Antibody Fv designs against Thermovirga acylphosphatase

Target sequence: MSQKAAHVRIIGHVQGVGFRWQAMLLARSLNIDGWIRNCQDGTVEAFIQGEKDAVTQMLQWLKIGPPRAKVEALEVSWCETGHEIKGFNIIG

Starting design, numbered sequentially along each chain: VH: EVKLVESGPELKKPGETVKISCKASGFSLTDYDMNWVKQAPGKGLKWMGWIILDTGEPTYADDFKGRFAFSLETSASTAYLQINNLKNEDTATYFCARSSIRYNAFDYWGQGTTLTVSS VL: DIVMTQAPATLSVTPGDRVSLSCRASQSILHTVYWYQQKSHESPRLLLKYANMLESGIPSRFSGSGSGSDFTLTINSVEPEDVGMYYCQNMLTKTFTFGGGTKLEIK

Predicted complex (target, then binder):
């Protein structure tokens, strides 16, 4: 099984639209570890780590967001795997 | 208690206009949307679109762009569906249904408004 | 738009039967499928969110499974009050497409 990890910055109309909540529900169903938070500049930031296909599906959803969101850009920075984060939580 | 109460049955002729209301109570509107769903007699559910209950901004499904308008009277907690230039195929039951931004599931539905369009 | 295909169109069963209703999306919708029940002359009722998350107040005999494009609603032991239409719904895209429905009836 191939593990992947990424830091993601989500740009657009992405706060106040249920983004973090729905991301958390999907991440947990995919067994993705990490976190998600709102940033003061209006963007959303996340860290995701999990099985390759799960991370791919998570990124596919992050490009779309919940129905009220308008994602204008997704900045993905791939990281080394092996981070000892368990579960997926909203941290801010 | 969450309630969605729709206006009563309508009997109309082709070419006329109808305005169906959906009065919401028992919840804060801020994090919810109101969806409209059409069900022709003996047929399945067809999503028509939604309106943001905080801002009144509507979104229409492709088949419902044109003759259909969603609106919101915030002071009365009432959403409206207006259908202009009525056609026979508009004969259906029309439901309002709320959805939260967290789940987007349609967890509460109005009782439905039956519209009959006939010559 | 995503097309949601339900099968069978009609399912005739005996009380106590375990039954499964199929829903297939025309493309992957991850886990974003919802299920509704509509009894004759009533409004739809939400049963399941996100393929397998049971709505509060819904009997535990209802369950859901699947991901990607193939989803199943299961009723472990059908009761007479379960007669009605069952609809799946896509919630991944901004067009919330319903399936055509499966009619559940008692022999």
């Amino acid at each position: 099984m191939s593990q992947k990890a990424a830091h993601v910055r989500i740009i657009g109309h992405v706060q106040g639209v249920g983004f973090r909540w729905q991301a958390m529900l999907l991440a947990r169903s995919l067994n993705i570890d990490g976190w998600i938070r709102n940033c003061q500049d209006g963007t959303v930031e996340a860290f995701i780590q999990g099985e390759k296909d799960a991370v791919t599906q998570m990124l596919q959803w992050l490009k779309i967001g919940p129905p009220r969101a308008k994602v204008e850009a997704l900045e993905v920075s791939w990281c080394e795997t092996g981070h000892e984060i368990k579960g997926f939580n909203i941290i801010g | 208690e969450v309630k969605l109460v729709e206006s009563g049955p309508e009997l109309k002729k082709p070419g006329e206009t109808v305005k169906i209301s959906c009065k919401a109570s028992g919840f804060s509107l801020t994090d919810y949307d109101m969806n409209w769903v059409k069900q022709a007699p003996g047929k399945g559910l067809k999503w028509m679109g939604w309106i943001i209950l905080d801002t009144g901004e509507p979104t229409y499904a492709d088949d419902f762009k044109g003759r259909f308008a969603f609106s919101l009277e915030t002071s009365a907690s009432t959403a409206y569906l207006q259908i202009n230039n009525l056609k026979n195929e508009d004969t259906a039951t029309y439901f309002c249904a709320r959805s939260s931004i967290r789940y987007n599931a349609f967890d509460y539905w109005g009782q439905g408004t039956t519209l009959t369009v006939s010559s | 738009d995503i097309v949601m295909t339900q099968a069978p169109a009609t399912l005739s069963v005996t009380p106590g039967d375990r039954v499964s209703l199929s829903c297939r999306a025309s493309q992957s919708i991850l886990h974003t499928v919802y299920w509704y029940q509509q009894k004759s002359h009533e409004s739809p009722r939400l049963l399941l969110k996100y393929a397998n998350m049971l709505e509060s107040g819904i009997p535990s005999r209802f369950s859901g499974s699947g991901s990607g494009s193939d989803f199943t609603l299961t009723i472990n032991s059908v009761e007479p009050e379960d007669v009605g239409m069952y609809y799946c719904q896509n919630m991944l895209t901004k067009t919330f497409t319903f399936g055509g429905g499966t009619k559940l009836e008692i022999k």

All structures and binding effects here were predicted from computer models, not measured.

1. Changing heavy asparagine 104 to isoleucine and light lysine 94 to isoleucine gave a large predicted loss against the starting design. Heavy Asn104 had hydrogen-bonded to target Gln22, and light Lys94 to the backbone of target Pro67 and Ala69. Both isoleucines rested against Pro67, but their side chains cannot hydrogen-bond, which probably explained the loss.

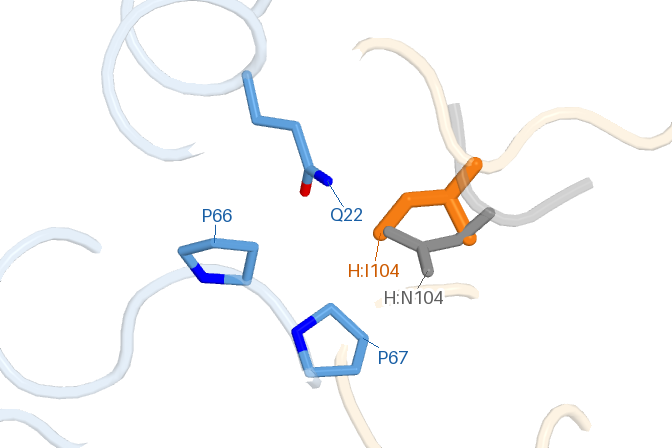
Heavy asparagine 104 to isoleucine near target Gln22 and Pro67, with the old side chain gray, the new one orange and the target blue. Dashes in these pictures mark polar contacts in a single prediction; some don't hold up in repeat predictions, and the text doesn't count them.

2. Heavy arginine 102 to proline with heavy asparagine 104 to aspartate was a large predicted loss. Both CDR-H3 positions kept their contacts, but neighboring heavy Ile101 lost its backbone hydrogen bond to target Gln22. Proline may have constrained the loop, or the shift toward negative charge may have been unfavorable.

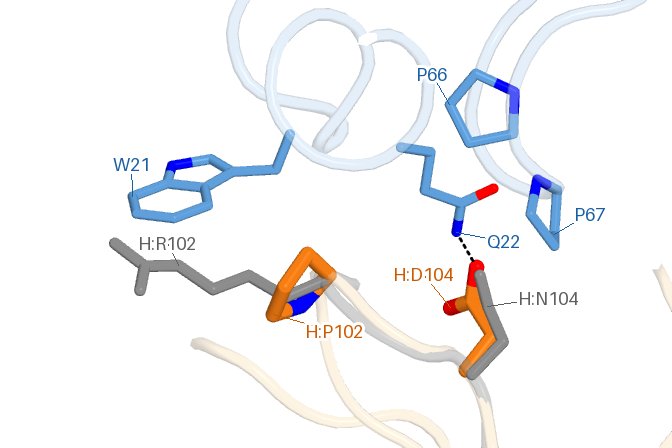
Heavy arginine 102 to proline and asparagine 104 to aspartate near target Trp21, Gln22 and Pro67.

3. This candidate paired heavy tyrosine 103 to leucine with light leucine 30 to glycine, for a large predicted loss. Heavy Tyr103 had lain against target Trp21 and Leu25, whereas leucine found no lasting contact. Light Leu30 had covered target Leu26, Gln57 and Trp61, while glycine only grazed Gln57. Light Tyr50 also lost its hydrogen bond to target Gln22. Giving up so much at once was the likely cause.

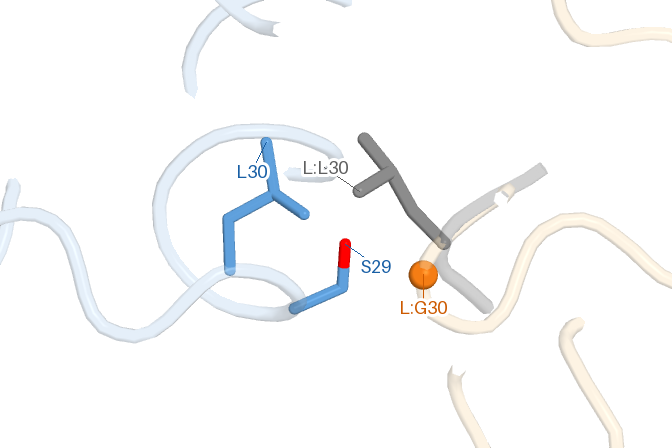
Light leucine 30 to glycine near target Ser29 and Leu30, with the old binder overlaid on the new pose.

4. Heavy tyrosine 103 to phenylalanine and light phenylalanine 96 to isoleucine brought a predicted loss. Heavy Phe103 kept target Leu25 but left Trp21, and light Ile96 no longer reached target Pro67. Aromatic rings stack well against proline, so uncovering Pro67 may have mattered.

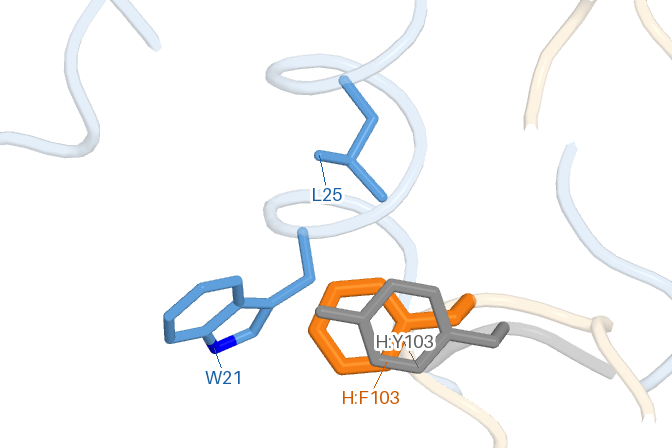
Heavy tyrosine 103 to phenylalanine near target Trp21 and Leu25.

5. A predicted loss followed heavy arginine 102 to glycine with light tyrosine 50 to phenylalanine. Glycine gave up the packing on target Trp21. Light Phe50 still met target Leu25 but lacked the hydroxyl to bond with Gln22. Heavy positions 101 and 102 also lost their backbone bonds to Gln22, suggesting that this helix residue needed its polar partners.

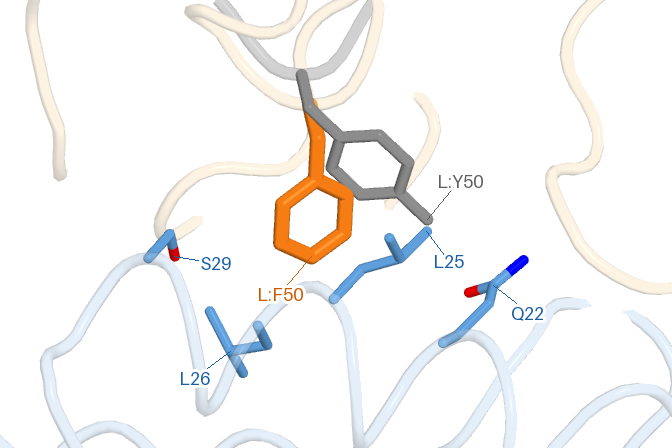
Light tyrosine 50 to phenylalanine near target Gln22, Leu25, Leu26 and Ser29.

6. Heavy asparagine 104 to serine with light threonine 32 to valine produced a predicted gain. The smaller serine left target Pro67 but kept the hydrogen bond to Gln22. Light Val32 brushed target Trp61, where threonine had made no lasting contact. Light His31 gained a hydrogen bond to target Ser29, and light Tyr50 added packing on target Leu26, so the light chain may have sat better on the helix. This became the working design.

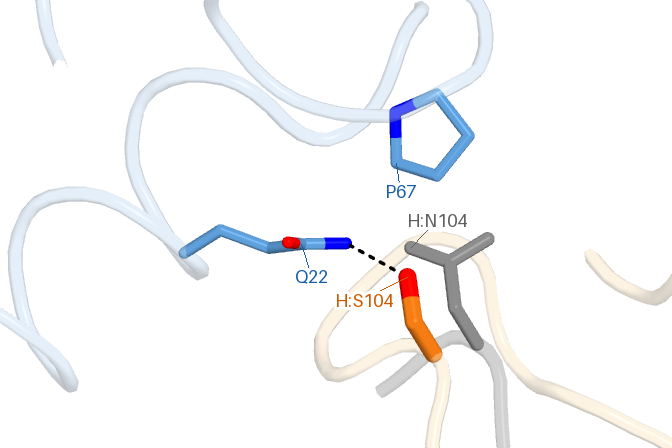
Heavy asparagine 104 to serine near target Gln22 and Pro67.

7. Combining heavy aspartate 33 to threonine with light tyrosine 50 to leucine caused a large predicted loss against the new working design. Neutral threonine could not replace the salt bridge to target Arg68. Light Leu50 retained target Leu25 but lost Leu26 and the hydrogen bonds to Gln22 and Ser29. Light His31 and Asn52 also let go of Ser29. Either edit could have done the damage.

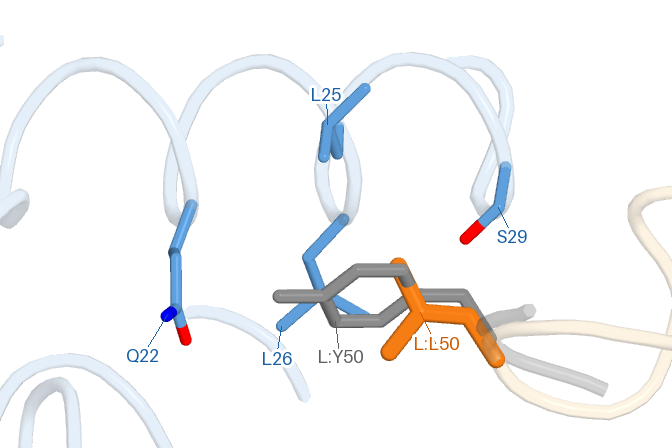
Light tyrosine 50 to leucine near target Gln22, Leu25, Leu26 and Ser29.

8. Heavy isoleucine 101 to tyrosine and heavy arginine 102 to valine led to a large predicted loss. The edited positions kept their partners, leaving the result largely unexplained. Elsewhere, heavy Tyr32 lost its backbone bond to target Arg68, and light Tyr50 and Asn52 their bonds to target Ser29. The bulky ring beside target Val17 and Gly18 may have shifted the fit.

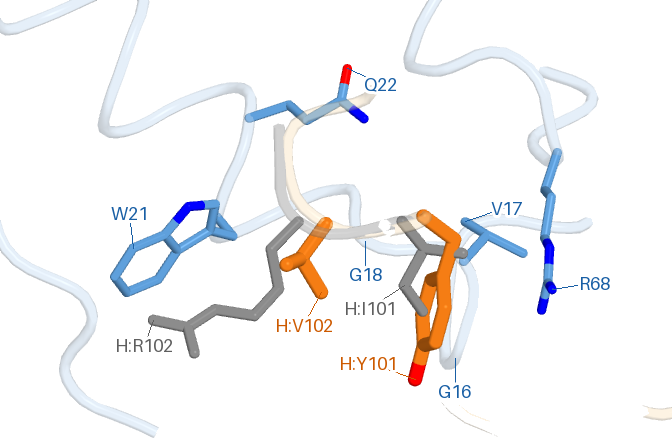
Heavy isoleucine 101 to tyrosine and arginine 102 to valine near target Val17, Gly18, Trp21 and Arg68.

9. Heavy tyrosine 32 to glutamate, heavy isoleucine 101 to threonine and light leucine 30 to valine left predicted binding about level. Heavy Glu32 kept the bond to target Arg68, which ran through the backbone. Heavy Thr101 released target Val17 and Gly18 but held Gln22 and Arg68. Light Val30 traded target Gln60 and Trp61 for Leu26 and Gln57. None of these edits was kept.

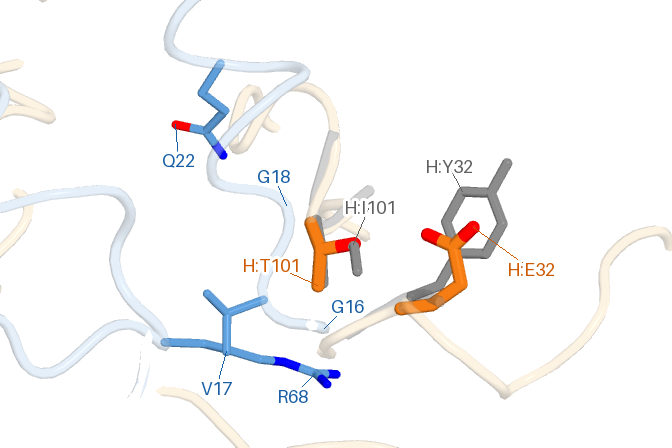
Heavy isoleucine 101 to threonine and tyrosine 32 to glutamate near target Val17, Gly18, Gln22 and Arg68.

10. With heavy aspartate 33 to asparagine and heavy serine 100 to valine came a large predicted loss. The complex could not be placed reliably, so its contacts were unknown. Asparagine removed the charge that had paired with target Arg68, a plausible cause, though valine might also have disturbed CDR-H3, where serine had only skimmed target Gln22.

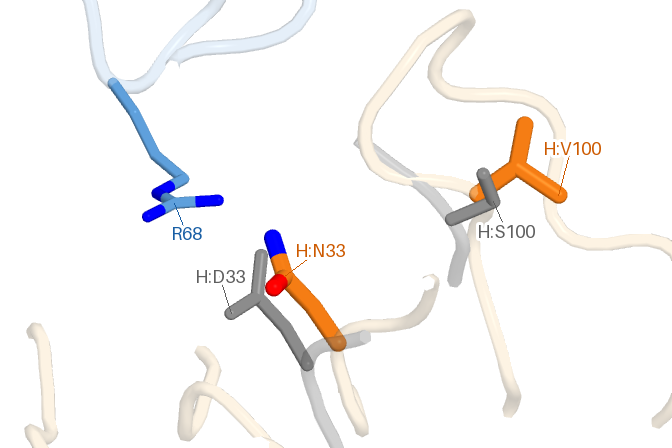
Heavy aspartate 33 to asparagine and serine 100 to valine, with target Arg68.

11. Three heavy edits, aspartate 31 to asparagine, arginine 102 to tyrosine and tyrosine 103 to threonine, yielded a predicted gain. Heavy position 31 stayed at the fringe of target Arg68. Heavy Tyr102 took over the packing on target Trp21, while heavy Thr103 had only faint contact with target Leu25. Heavy Asp54 gained a salt bridge to Arg68. That bridge and the aromatic pairing with Trp21 may have helped, though no edit was isolated. All three entered the working design.

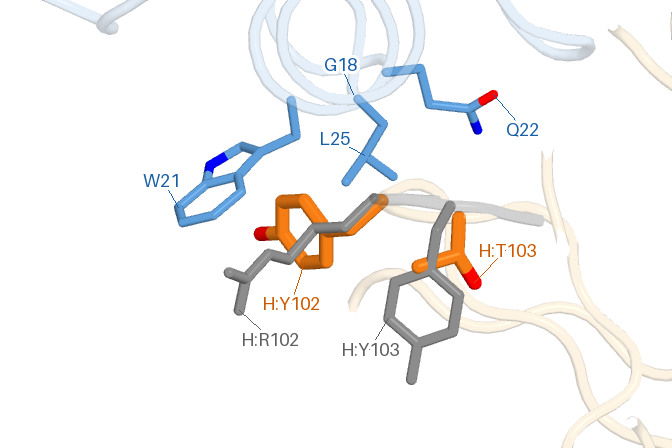
Heavy arginine 102 to tyrosine and tyrosine 103 to threonine near target Trp21, Gln22 and Leu25.

12. Light methionine 53 to leucine and light methionine 91 to phenylalanine made a predicted gain. Light Leu53 added target Arg28 to its contacts with Leu25 and Ser29. Light Phe91 reached target Pro67, which methionine had not, as light Phe96 withdrew from it. Light Lys94 moved a hydrogen bond from the backbone of Pro67 to that of target Ile64. Better nonpolar fit was a possible reason, and both edits were carried forward.

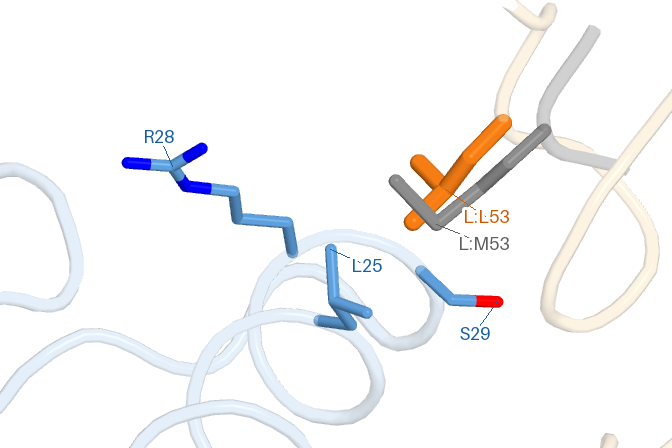
Light methionine 53 to leucine near target Leu25, Arg28 and Ser29.

13. Heavy aspartate 33 to tryptophan, heavy isoleucine 101 to threonine and light histidine 31 to aspartate resulted in a large predicted loss, with no dependable binding arrangement. Heavy Thr101 had been tolerated in candidate 9, so suspicion fell on the others. Tryptophan put uncharged bulk in place of a partner for target Arg68, and aspartate put charge where light His31 had packed on target Leu26 and Leu30 and bonded to Ser29.

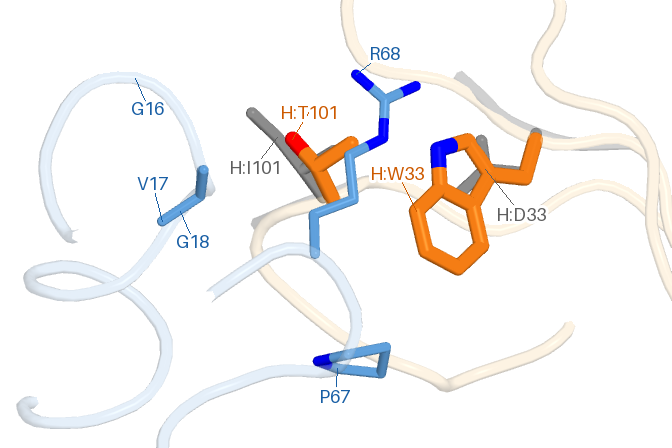
Heavy isoleucine 101 to threonine and aspartate 33 to tryptophan near target Val17, Pro67 and Arg68, with the variant overlaid on the earlier pose.

14. Heavy isoleucine 101 to threonine, paired with light leucine 92 to isoleucine, made little predicted difference. Threonine again gave up target Val17 and Gly18 while keeping Gln22 and Arg68, suggesting that the lost packing was dispensable. Light Ile92 met target Ile64 as leucine had. The working design stood.

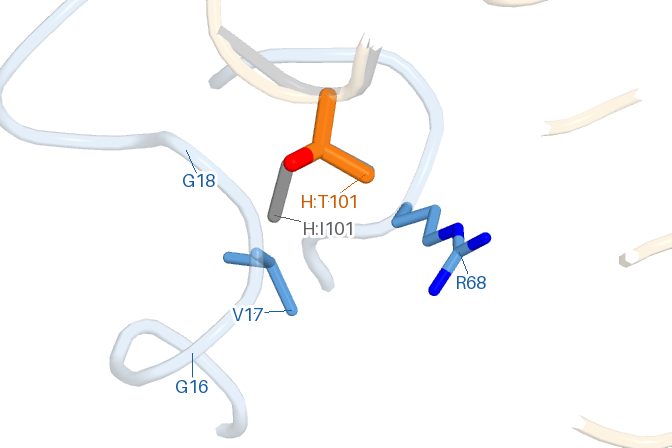
Heavy isoleucine 101 to threonine near target Val17, Gly18 and Arg68.

15. Heavy leucine 53 to phenylalanine and light leucine 30 to phenylalanine were roughly neutral in prediction and were not kept. Heavy position 53 lost only a marginal contact with target Arg68. Light Phe30 held target Gln57 and Gln60 but left Trp61, and light Ser67 lost its bond to Gln57. This patch seemed to accept several nonpolar shapes.

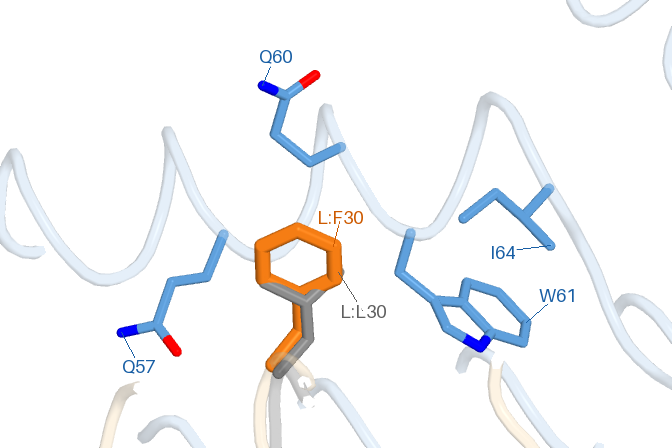
Light leucine 30 to phenylalanine near target Gln57, Gln60 and Trp61.

16. The heavy edits aspartate 54 to threonine, isoleucine 101 to valine and serine 104 to histidine amounted to a predicted loss. Heavy Val101 made the same contacts as the tolerated threonine, and heavy His104 still bonded to target Gln22. Target Arg68 lost both its salt bridge with heavy Asp54 and its bond with heavy Tyr32, the likeliest explanation.

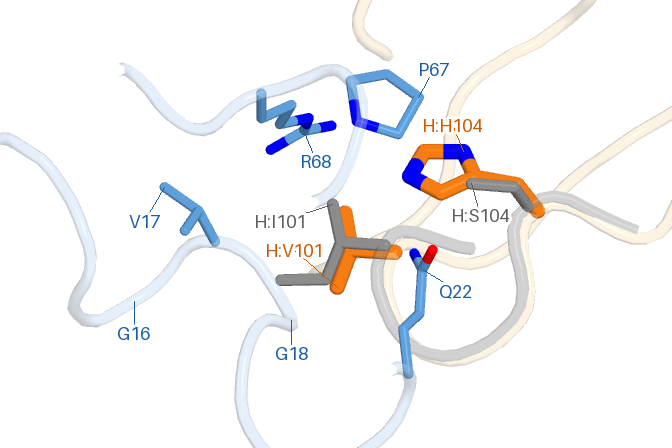
Heavy isoleucine 101 to valine and serine 104 to histidine near target Val17, Gln22, Pro67 and Arg68.

Candidate 12 was the best overall, a large predicted gain over the start with a confidently modelled interface. It carried heavy Asn31, Tyr102, Thr103 and Ser104, and light Val32, Leu53 and Phe91.

Final design: VH: EVKLVESGPELKKPGETVKISCKASGFSLTNYDMNWVKQAPGKGLKWMGWIILDTGEPTYADDFKGRFAFSLETSASTAYLQINNLKNEDTATYFCARSSIYTSAFDYWGQGTTLTVSS VL: DIVMTQAPATLSVTPGDRVSLSCRASQSILHVVYWYQQKSHESPRLLLKYANLLESGIPSRFSGSGSGSDFTLTINSVEPEDVGMYYCQNFLTKTFTFGGGTKLEIK

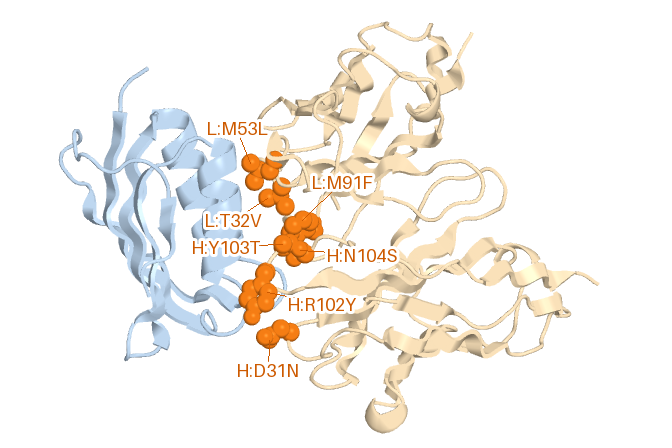
The final complex, with the target pale blue, the binder pale orange and side chains that differ from the start as orange spheres.

The predictions favored acidic side chains at heavy 33 and 54 for target Arg68, and hydrogen bonds to target Gln22 from light Tyr50, a small polar residue at heavy 104 and the backbone of heavy 101. Along the same helix, the best design placed heavy Tyr102 on Trp21, light Leu53 on Leu25, and light His31 and Asn52 at Ser29. On the target's Ile64 to Ala69 stretch, it offered an aromatic ring to Pro67 and light Lys94 to the backbone. Heavy 101 tolerated threonine, and light 30 valine or phenylalanine.

Because edits always came in groups, the cautions were inferences. The predictions disfavored removing either aspartate or the light Tyr50 hydroxyl, isoleucine at heavy 104 and light 94, tyrosine at heavy 101, proline or glycine at heavy 102, and glycine at light 30.